# Interface variants of a minibinder against a Phaeodactylibacter OmpH family protein

The target is an OmpH family outer membrane protein from Phaeodactylibacter, and the sequence used may represent one domain of it. The site is a largely helical surface where hydrophobic side chains lie among charged and polar ones.

Target sequence: MRIRLGTFIAVAIALACAPIDNRQPPGSEDVFAVRDSIRNVLLLRLGEAKQAINRRSEMLERKAYSVGSREAKALRAEAAQLEKYYQQLNARSQVLEQDSILGQWFSQQGALEVELLEVSQALGQPF

Starting binder, 81 residues: SERHRRIEEQMEEIEAAIAAVEARGDPRFATRLEQLRLFREFLRIVYAEGPEGTPEEDAQLAEDIEDMRAYVEIVRAALAQ

Structure prediction before any mutation:
């Protein structure tokens, strides 16, 4: 499979144009534009989850200084689990960013959804 | 054609999944709904490109359809909870 970035950019712009926009040219590579849109949505979701992990981890660290030893240990255990989630999401981001064959990330979608669900449940927030 | 038949079959599966997520009405499924709708758009475009592809295009489509099916199963399992 071969991707022409310049062609995809032009096709993606045409697909995004409003119905009354005269700058909406037709294109034969619409499928690559949709594949790239899906990849970018996945990267956006991963980024939002990583940011949410960072915010929660900072809160846990601050709280750990103001509580007793047993509670601080529990907070640090939670922070350690969040770091593992962060590493998993970051690895997914790196694979998606490097994938020059856009079709392959479809097969990674299932594992990504499980990982995002785990983070969503841990933080009480959707991604 | 066999290509169009495969796309039509997968489209029915995707539409059913979209309907199930919409009926659930759970905002925690919003991004999964977006992904399913993008899969639907992908299939619409490929269908409109014609009933025949090159061998390489057909192999890629078959792989994409298999991956979409795997994703639909994950969504369905999550809905069952």
């Amino acid at each position: 499979m071969r991707i022409r970035l310049g062609t995809f950019i032009a096709v993606a712009i045409a697909l995004a144009c409003a119905p009354i926009d005269n700058r909406q040219p037709p294109g034969s590579e619409d499928v690559f534009a949709v594949r790239d849109s899906i990849r970018n949505v996945l990267l956006l979701r991963l980024g939002e989850a990583k940011q949410a992990i960072n915010r929660r981890s900072e809160m846990l660290e601050r709280k750990a200084y103001s509580v007793g030893s047993r509670e601080a240990k529990a907070l640090r255990a939670e922070a350690a689990q969040l770091e593992k989630y962060y590493q998993q999401l970051n690895a997914r981001s790196q694979v998606l960013e490097q994938d020059s064959i856009l079709g392959q990330w479809f097969s990674q979608q299932g594992a990504l959804e499980v990982e995002l669900l785990e983070v969503s449940q841990a933080l009480g927030q959707p991604f | 054609s066999e290509r169009h038949r495969r796309i039509e079959e997968q489209m029915e599966e995707i539409e059913a999944a979209i309907a199930a997520v919409e009926a659930r009405g759970d905002p925690r499924f919003a991004t999964r709904l977006e992904q399913l709708r993008l899969f639907r758009e992908f299939l619409r475009i490929v269908y409109a490109e014609g009933p025949e592809g090159t061998p390489e295009e057909d192999a890629q489509l078959a792989e994409d359809i298999e991956d979409m099916r795997a994703y639909v199963e994950i969504v369905r399992a999550a809905l069952a909870q």

All structures and binding effects described here are computational estimates that only experiments could confirm.

In the starting design, binder helix 2 lays T31, E34, Q35, L38, F39, F42 and I45 along the target stretch from D30 to R45. On binder helix 3, D64 forms a salt bridge with target R35 and rests against target F106, while Y71 meets target E113. Each mutant is built from, and compared with, the best design so far, called the incumbent. All changes are in the binder.

## Along helix 3

A78→L is predicted to be beneficial. The helix 3 alanine has no persistent target contact, whereas leucine just reaches target L117. The binder also shifts, bringing its R28 against target P126 and letting its Q35 hydrogen-bond to target R45. The gain may owe more to this repositioning than to the leucine's own light contact. The mutant becomes the incumbent.

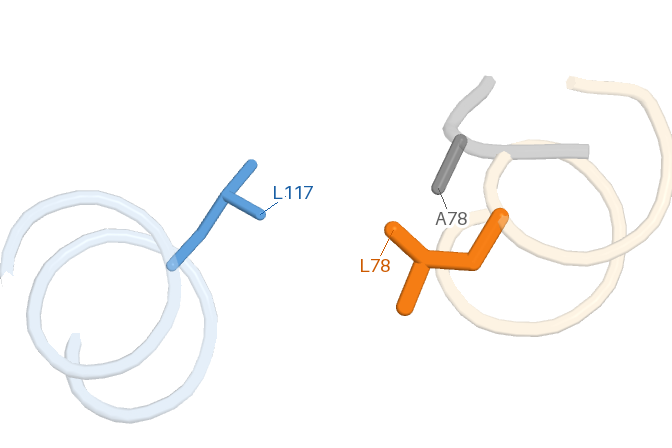
A78→L beside target L117, with the old side chain in gray, the new one in orange and the target residue in blue. In every panel, a dashed line is a polar contact in that particular model; only those that persist from model to model count as bonds in the text.

D64→K scores far below the incumbent. Aspartate here pairs with target R35 and lies against target F106; with lysine, the binder cannot be placed reliably. A likely reason is that the charge reversal turns attraction to the arginine into repulsion.

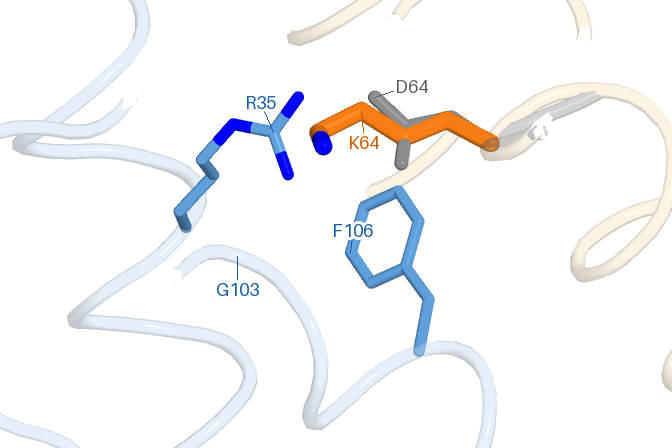
D64→K, with the mutant laid onto the earlier design's pose, near target R35, G103 and F106.

D64→M is predicted to diminish binding. Methionine keeps the contact with target F106 but cannot form the salt bridge. In the shifted pose, binder D67 meets target Q109 and binder M68 leaves target F106. The penalty is smaller than with lysine, suggesting that removing the negative charge is costly and reversing it more so.

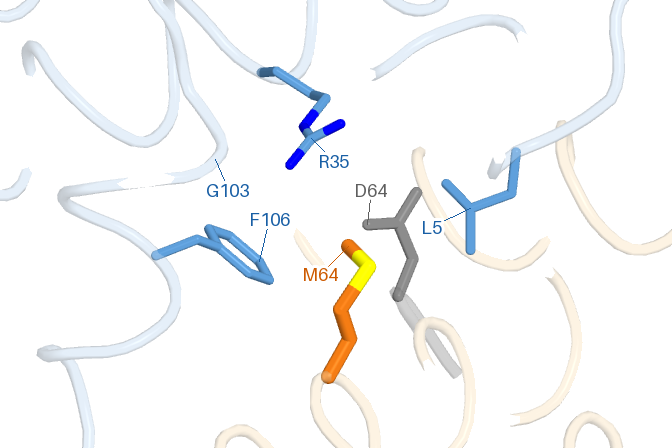
D64→M with target L5, R35, G103 and F106.

The triple mutant E34→M/Q60→V/D64→Y is predicted to be severely damaging. In the incumbent, E34 on helix 2 lies against target V41, Q60 grazes target R35 and G103, and D64 holds its salt bridge. No dependable pose emerges for the mutant. Replacing the aspartate with a bulky ring is a plausible cause, although the other changes may contribute.

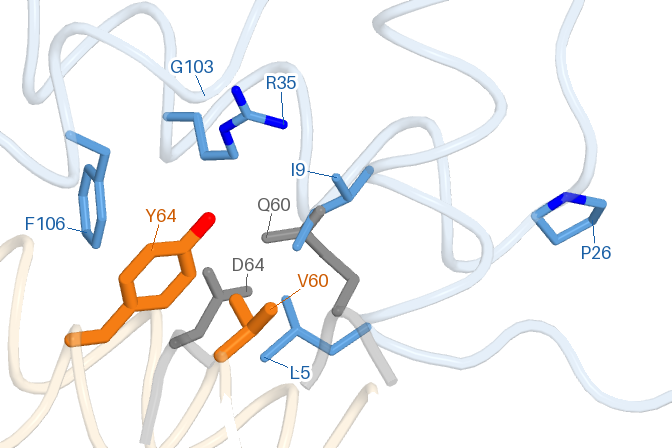
D64→Y and Q60→V among target L5, I9, P26, R35, G103 and F106.

E57→A is predicted to be deleterious. Neither glutamate nor alanine at this helix 3 position engages the target consistently, so the contacts do not explain the result. The incumbent still carries only A78→L.

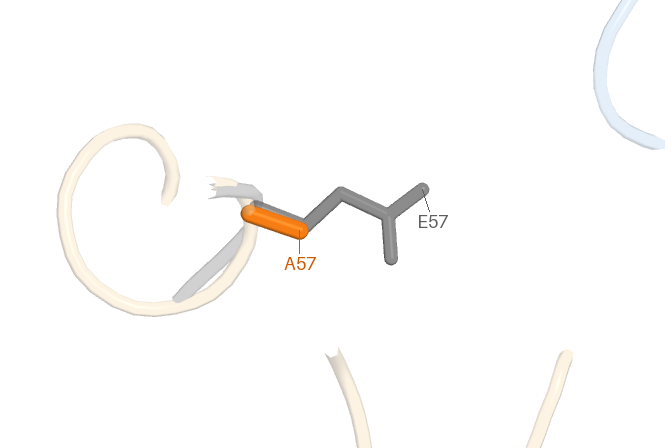
E57→A, with the old binder laid onto the new pose and no target residue close enough to draw.

## The middle and C-terminal end of helix 2

E34→N/L38→M/F39→W is predicted to diminish binding sharply. Asparagine gives up the glutamate's contact with target V41, while methionine reaches that valine and keeps the leucine's contacts with target S37 and I38. Tryptophan, like phenylalanine, lies against target I38 and F106, but it no longer meets target Q109. Binder M68 also loses target F106. The larger ring may fit poorly here, but its effect cannot be separated from the others.

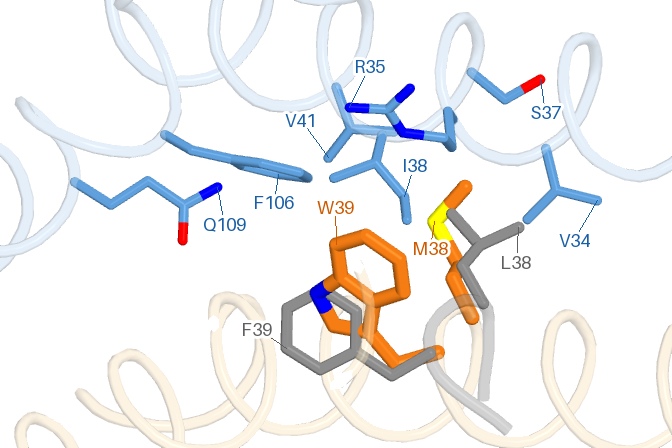
L38→M and F39→W with target V34, R35, S37, I38, V41, F106 and Q109.

F39→Q is predicted to boost binding greatly. Glutamine loses the ring's contact with target I38, stays against target F106 and Q109, and adds a hydrogen bond to the latter. As the pose shifts, binder T31 takes over from binder Q35 in hydrogen-bonding to target R45. Binder Q35 settles against target Q109, and binder R32 against target E113.

An amide can donate and accept hydrogen bonds, so it probably suits this partly polar spot better than a phenyl ring does, and the neighboring rearrangement may add to the gain. F39→Q joins A78→L in the incumbent.

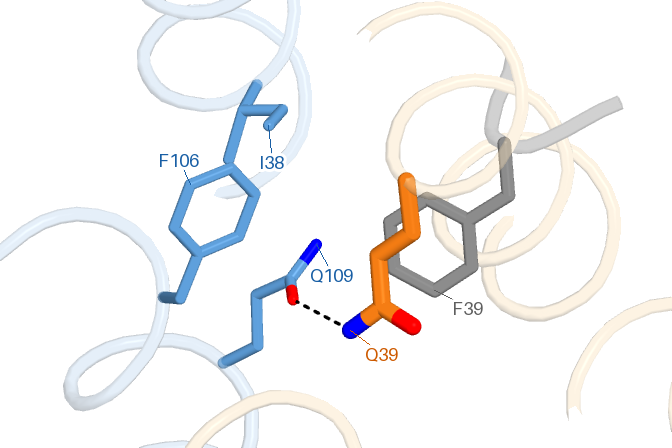
F39→Q with target I38, F106 and Q109.

E49→Q is predicted to be neutral. Glutamate only brushes target G27, S28 and V31, and glutamine still brushes the glycine and valine. The charge seems to matter little at this edge of the site, and the change is not retained.

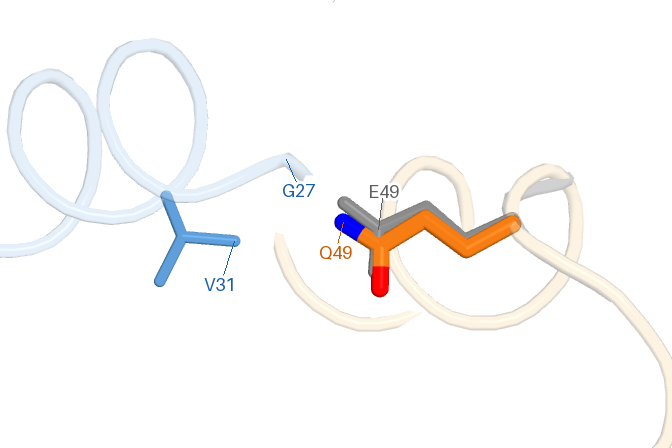
E49→Q near target G27 and V31, with the old binder laid onto the new pose.

## Around target R45 and F106

R32→A/F42→M/D64→E scores below the incumbent. Binder R32, on helix 2, forms a salt bridge with target E113 and a hydrogen bond to the backbone of target F127, despite lying against the like-charged target R45. Alanine retains only a faint contact with that glutamate.

Methionine at binder position 42 preserves the phenylalanine's contacts with target V31 and F106 and adds target I9. Binder E64 meets target F8 in place of R35 and F106, so keeping the charge does not ensure the salt bridge. The pose shifts, with binder E34 and Q35 moving from target V41 to I38. The lost polar interactions could explain the decline, but no single change is isolated.

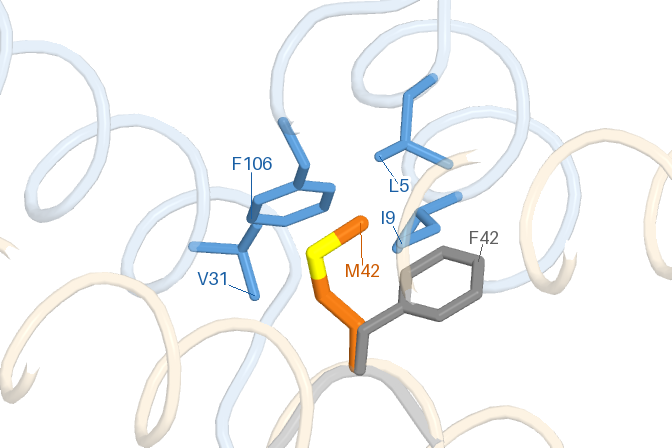
F42→M with target L5, I9, V31 and F106, the old binder laid onto the new pose.

R32→A/D64→G/M68→Q is predicted to be strongly deleterious. Alanine again forfeits the arginine's salt bridge and backbone hydrogen bond, and glycine keeps none of the aspartate's contacts. Glutamine at binder position 68 still lies against target F106, as methionine does, but the binder adopts a different pose. Losing anchors on both helices probably contributes, and glycine may also destabilize helix 3.

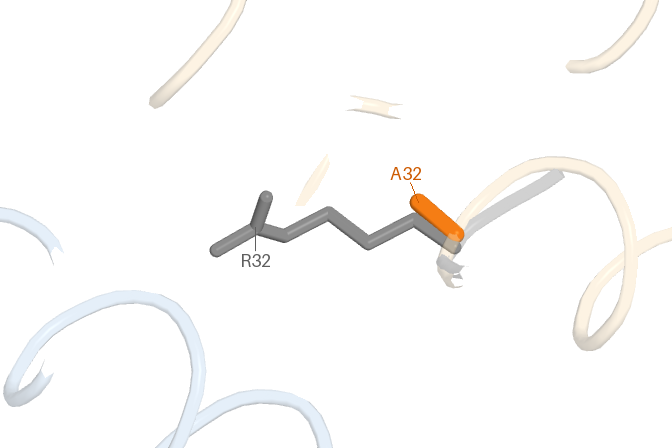
R32→A, with the old binder laid onto the new pose and no target residue within drawing range.

T31→D/Q35→E/E49→D is predicted to be advantageous. Binder E35 gains a salt bridge with target R45 while keeping the glutamine's packing against target V41 and L42 and its hydrogen bond to target Q109. Binder D31 lacks the threonine's hydrogen bond to target R45, but stays against it and also reaches target V41. Binder D49 loses the glutamate's light contacts, and in the shifted pose binder E34 leaves target V41.

Added negative charge around the target arginine plausibly outweighs the repulsion of binder D31 by target E48 and of binder E35 by target E113. The individual contributions are unresolved, and all three changes pass into the incumbent.

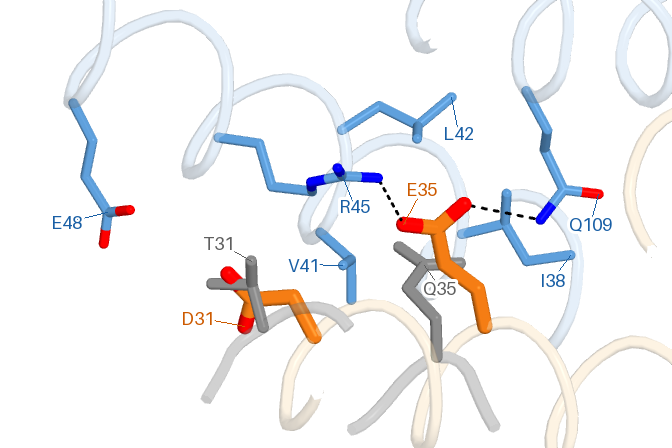
Q35→E and T31→D with target I38, V41, L42, R45, E48 and Q109.

F42→E is predicted to be highly damaging. Glutamate keeps the phenylalanine's neighbors, target V31 and F106, adds target I9 and even forms a salt bridge with target R35. The pose shifts, however: binder R28 leaves target P126 and binder D31 leaves target R45, although binder E35 gains a hydrogen bond to target W105. The new interactions apparently cannot repay the cost of replacing an aromatic ring with a charge among hydrophobic residues.

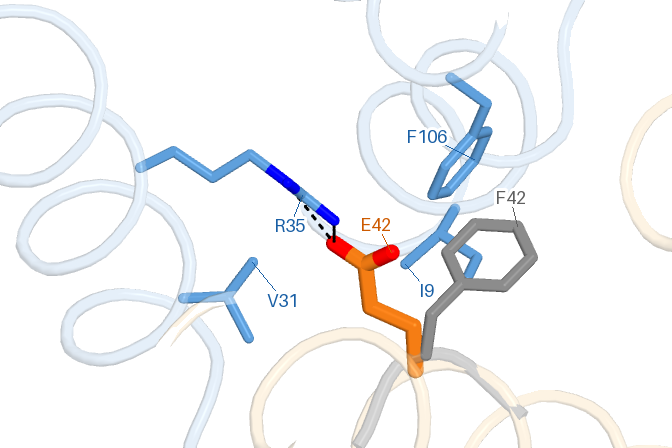
F42→E with target I9, V31, R35 and F106, the old binder laid onto the new pose.

## The ends of helix 2 and the flanking helices

Y47→N is predicted to be tolerated, with no clear gain or loss. Neither side chain at this helix 2 position makes a lasting target contact. Binder F42 picks up a contact with target R35 to no evident benefit, and the incumbent keeps its tyrosine.

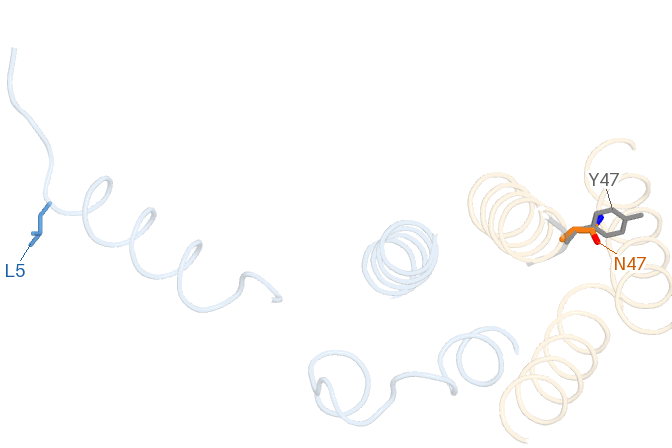
Y47→N with target L5.

R32→H scores far below the incumbent. Histidine preserves the hydrogen bond to the backbone of target F127 and lies against target P126 and F127, but it loses the salt bridge with target E113 and the contact with target R45. The pose shifts, separating binder D31 from target V41 and loosening binder Q39 from target Q109, while binder E34 and F42 gain contacts. Histidine is shorter and mostly uncharged, which suggests that arginine's reach and charge matter beyond the backbone hydrogen bond.

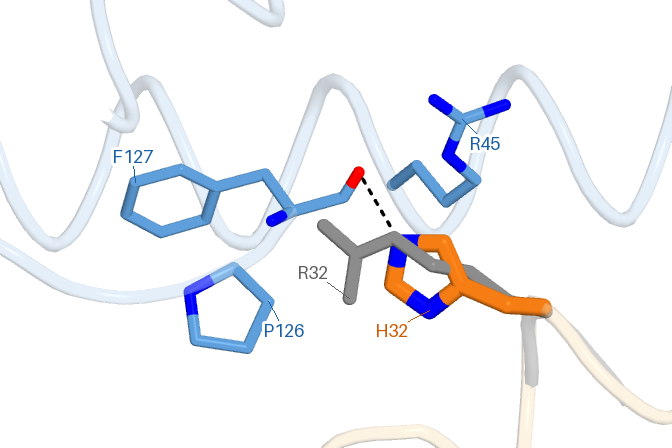
R32→H with target R45, P126 and F127, the old binder laid onto the new pose.

E63→H scores about level with the incumbent. Although it adjoins D64 on helix 3, this position has no stable target contact with either side chain. The change is not carried forward.

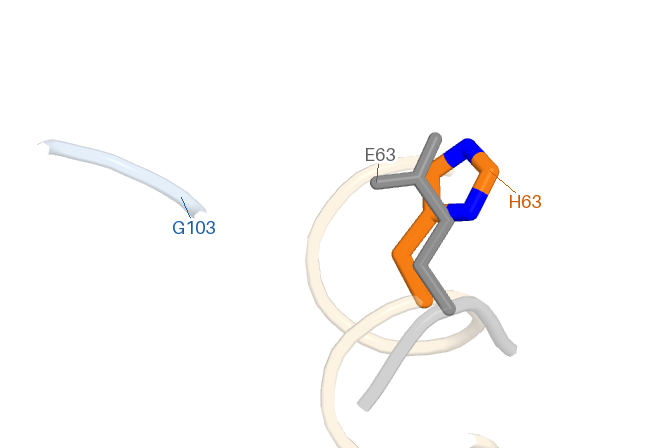
E63→H with target G103.

H4→R is predicted to be neutral. The position lies on helix 1, where neither histidine nor arginine holds a contact with the target, and the incumbent is unchanged.

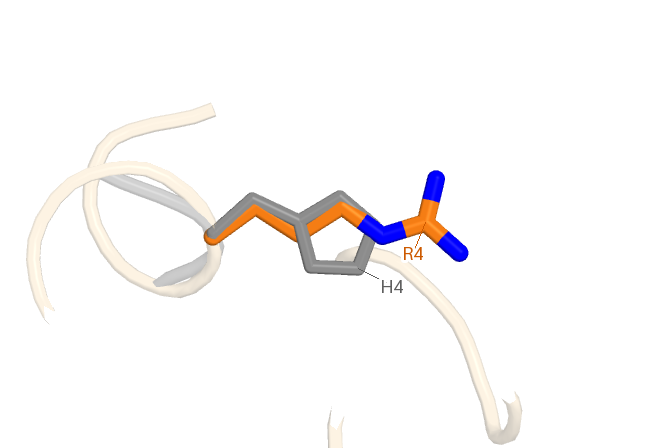
H4→R, with the old binder laid onto the new pose and no target residue near enough to show.

## The interface as a whole

The best design overall carries T31→D/Q35→E/F39→Q/E49→D/A78→L. It scores far above the starting design, and its interface is predicted with confidence.

Final binder sequence: SERHRRIEEQMEEIEAAIAAVEARGDPRFADRLEELRLQREFLRIVYADGPEGTPEEDAQLAEDIEDMRAYVEIVRALLAQ

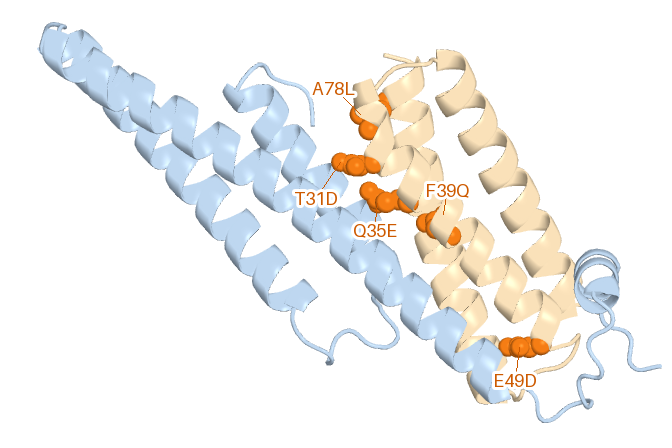
The whole final complex, with the target in pale blue, the binder in pale orange and the side chains that differ from the start as orange spheres.

The predictions favor a binder whose helix 2 combines hydrophobic packing with well-placed polar groups. Binder L38, F42 and I45 cover the hydrophobic track of target V31, V34 and I38, with the phenylalanine also reaching target F106. Glutamine is preferred at binder position 39, where it hydrogen-bonds to target Q109, and arginine at position 32, where it links target E113 and the F127 backbone. Acidic residues at binder positions 31 and 35, facing target R45, are favored as part of a set that includes D49.

On helix 3, the predictions favor leucine over alanine at position 78 and glutamate over alanine at 57, the latter for no visible reason. They also favor aspartate at 64, beside target F106: every mutant replacing it scores lower, although its salt bridge with target R35 is not evident in the final model. The clearest things to avoid are a positive charge at binder position 64, an acidic side chain at 42, and a residue at 32 that cannot pair with target E113.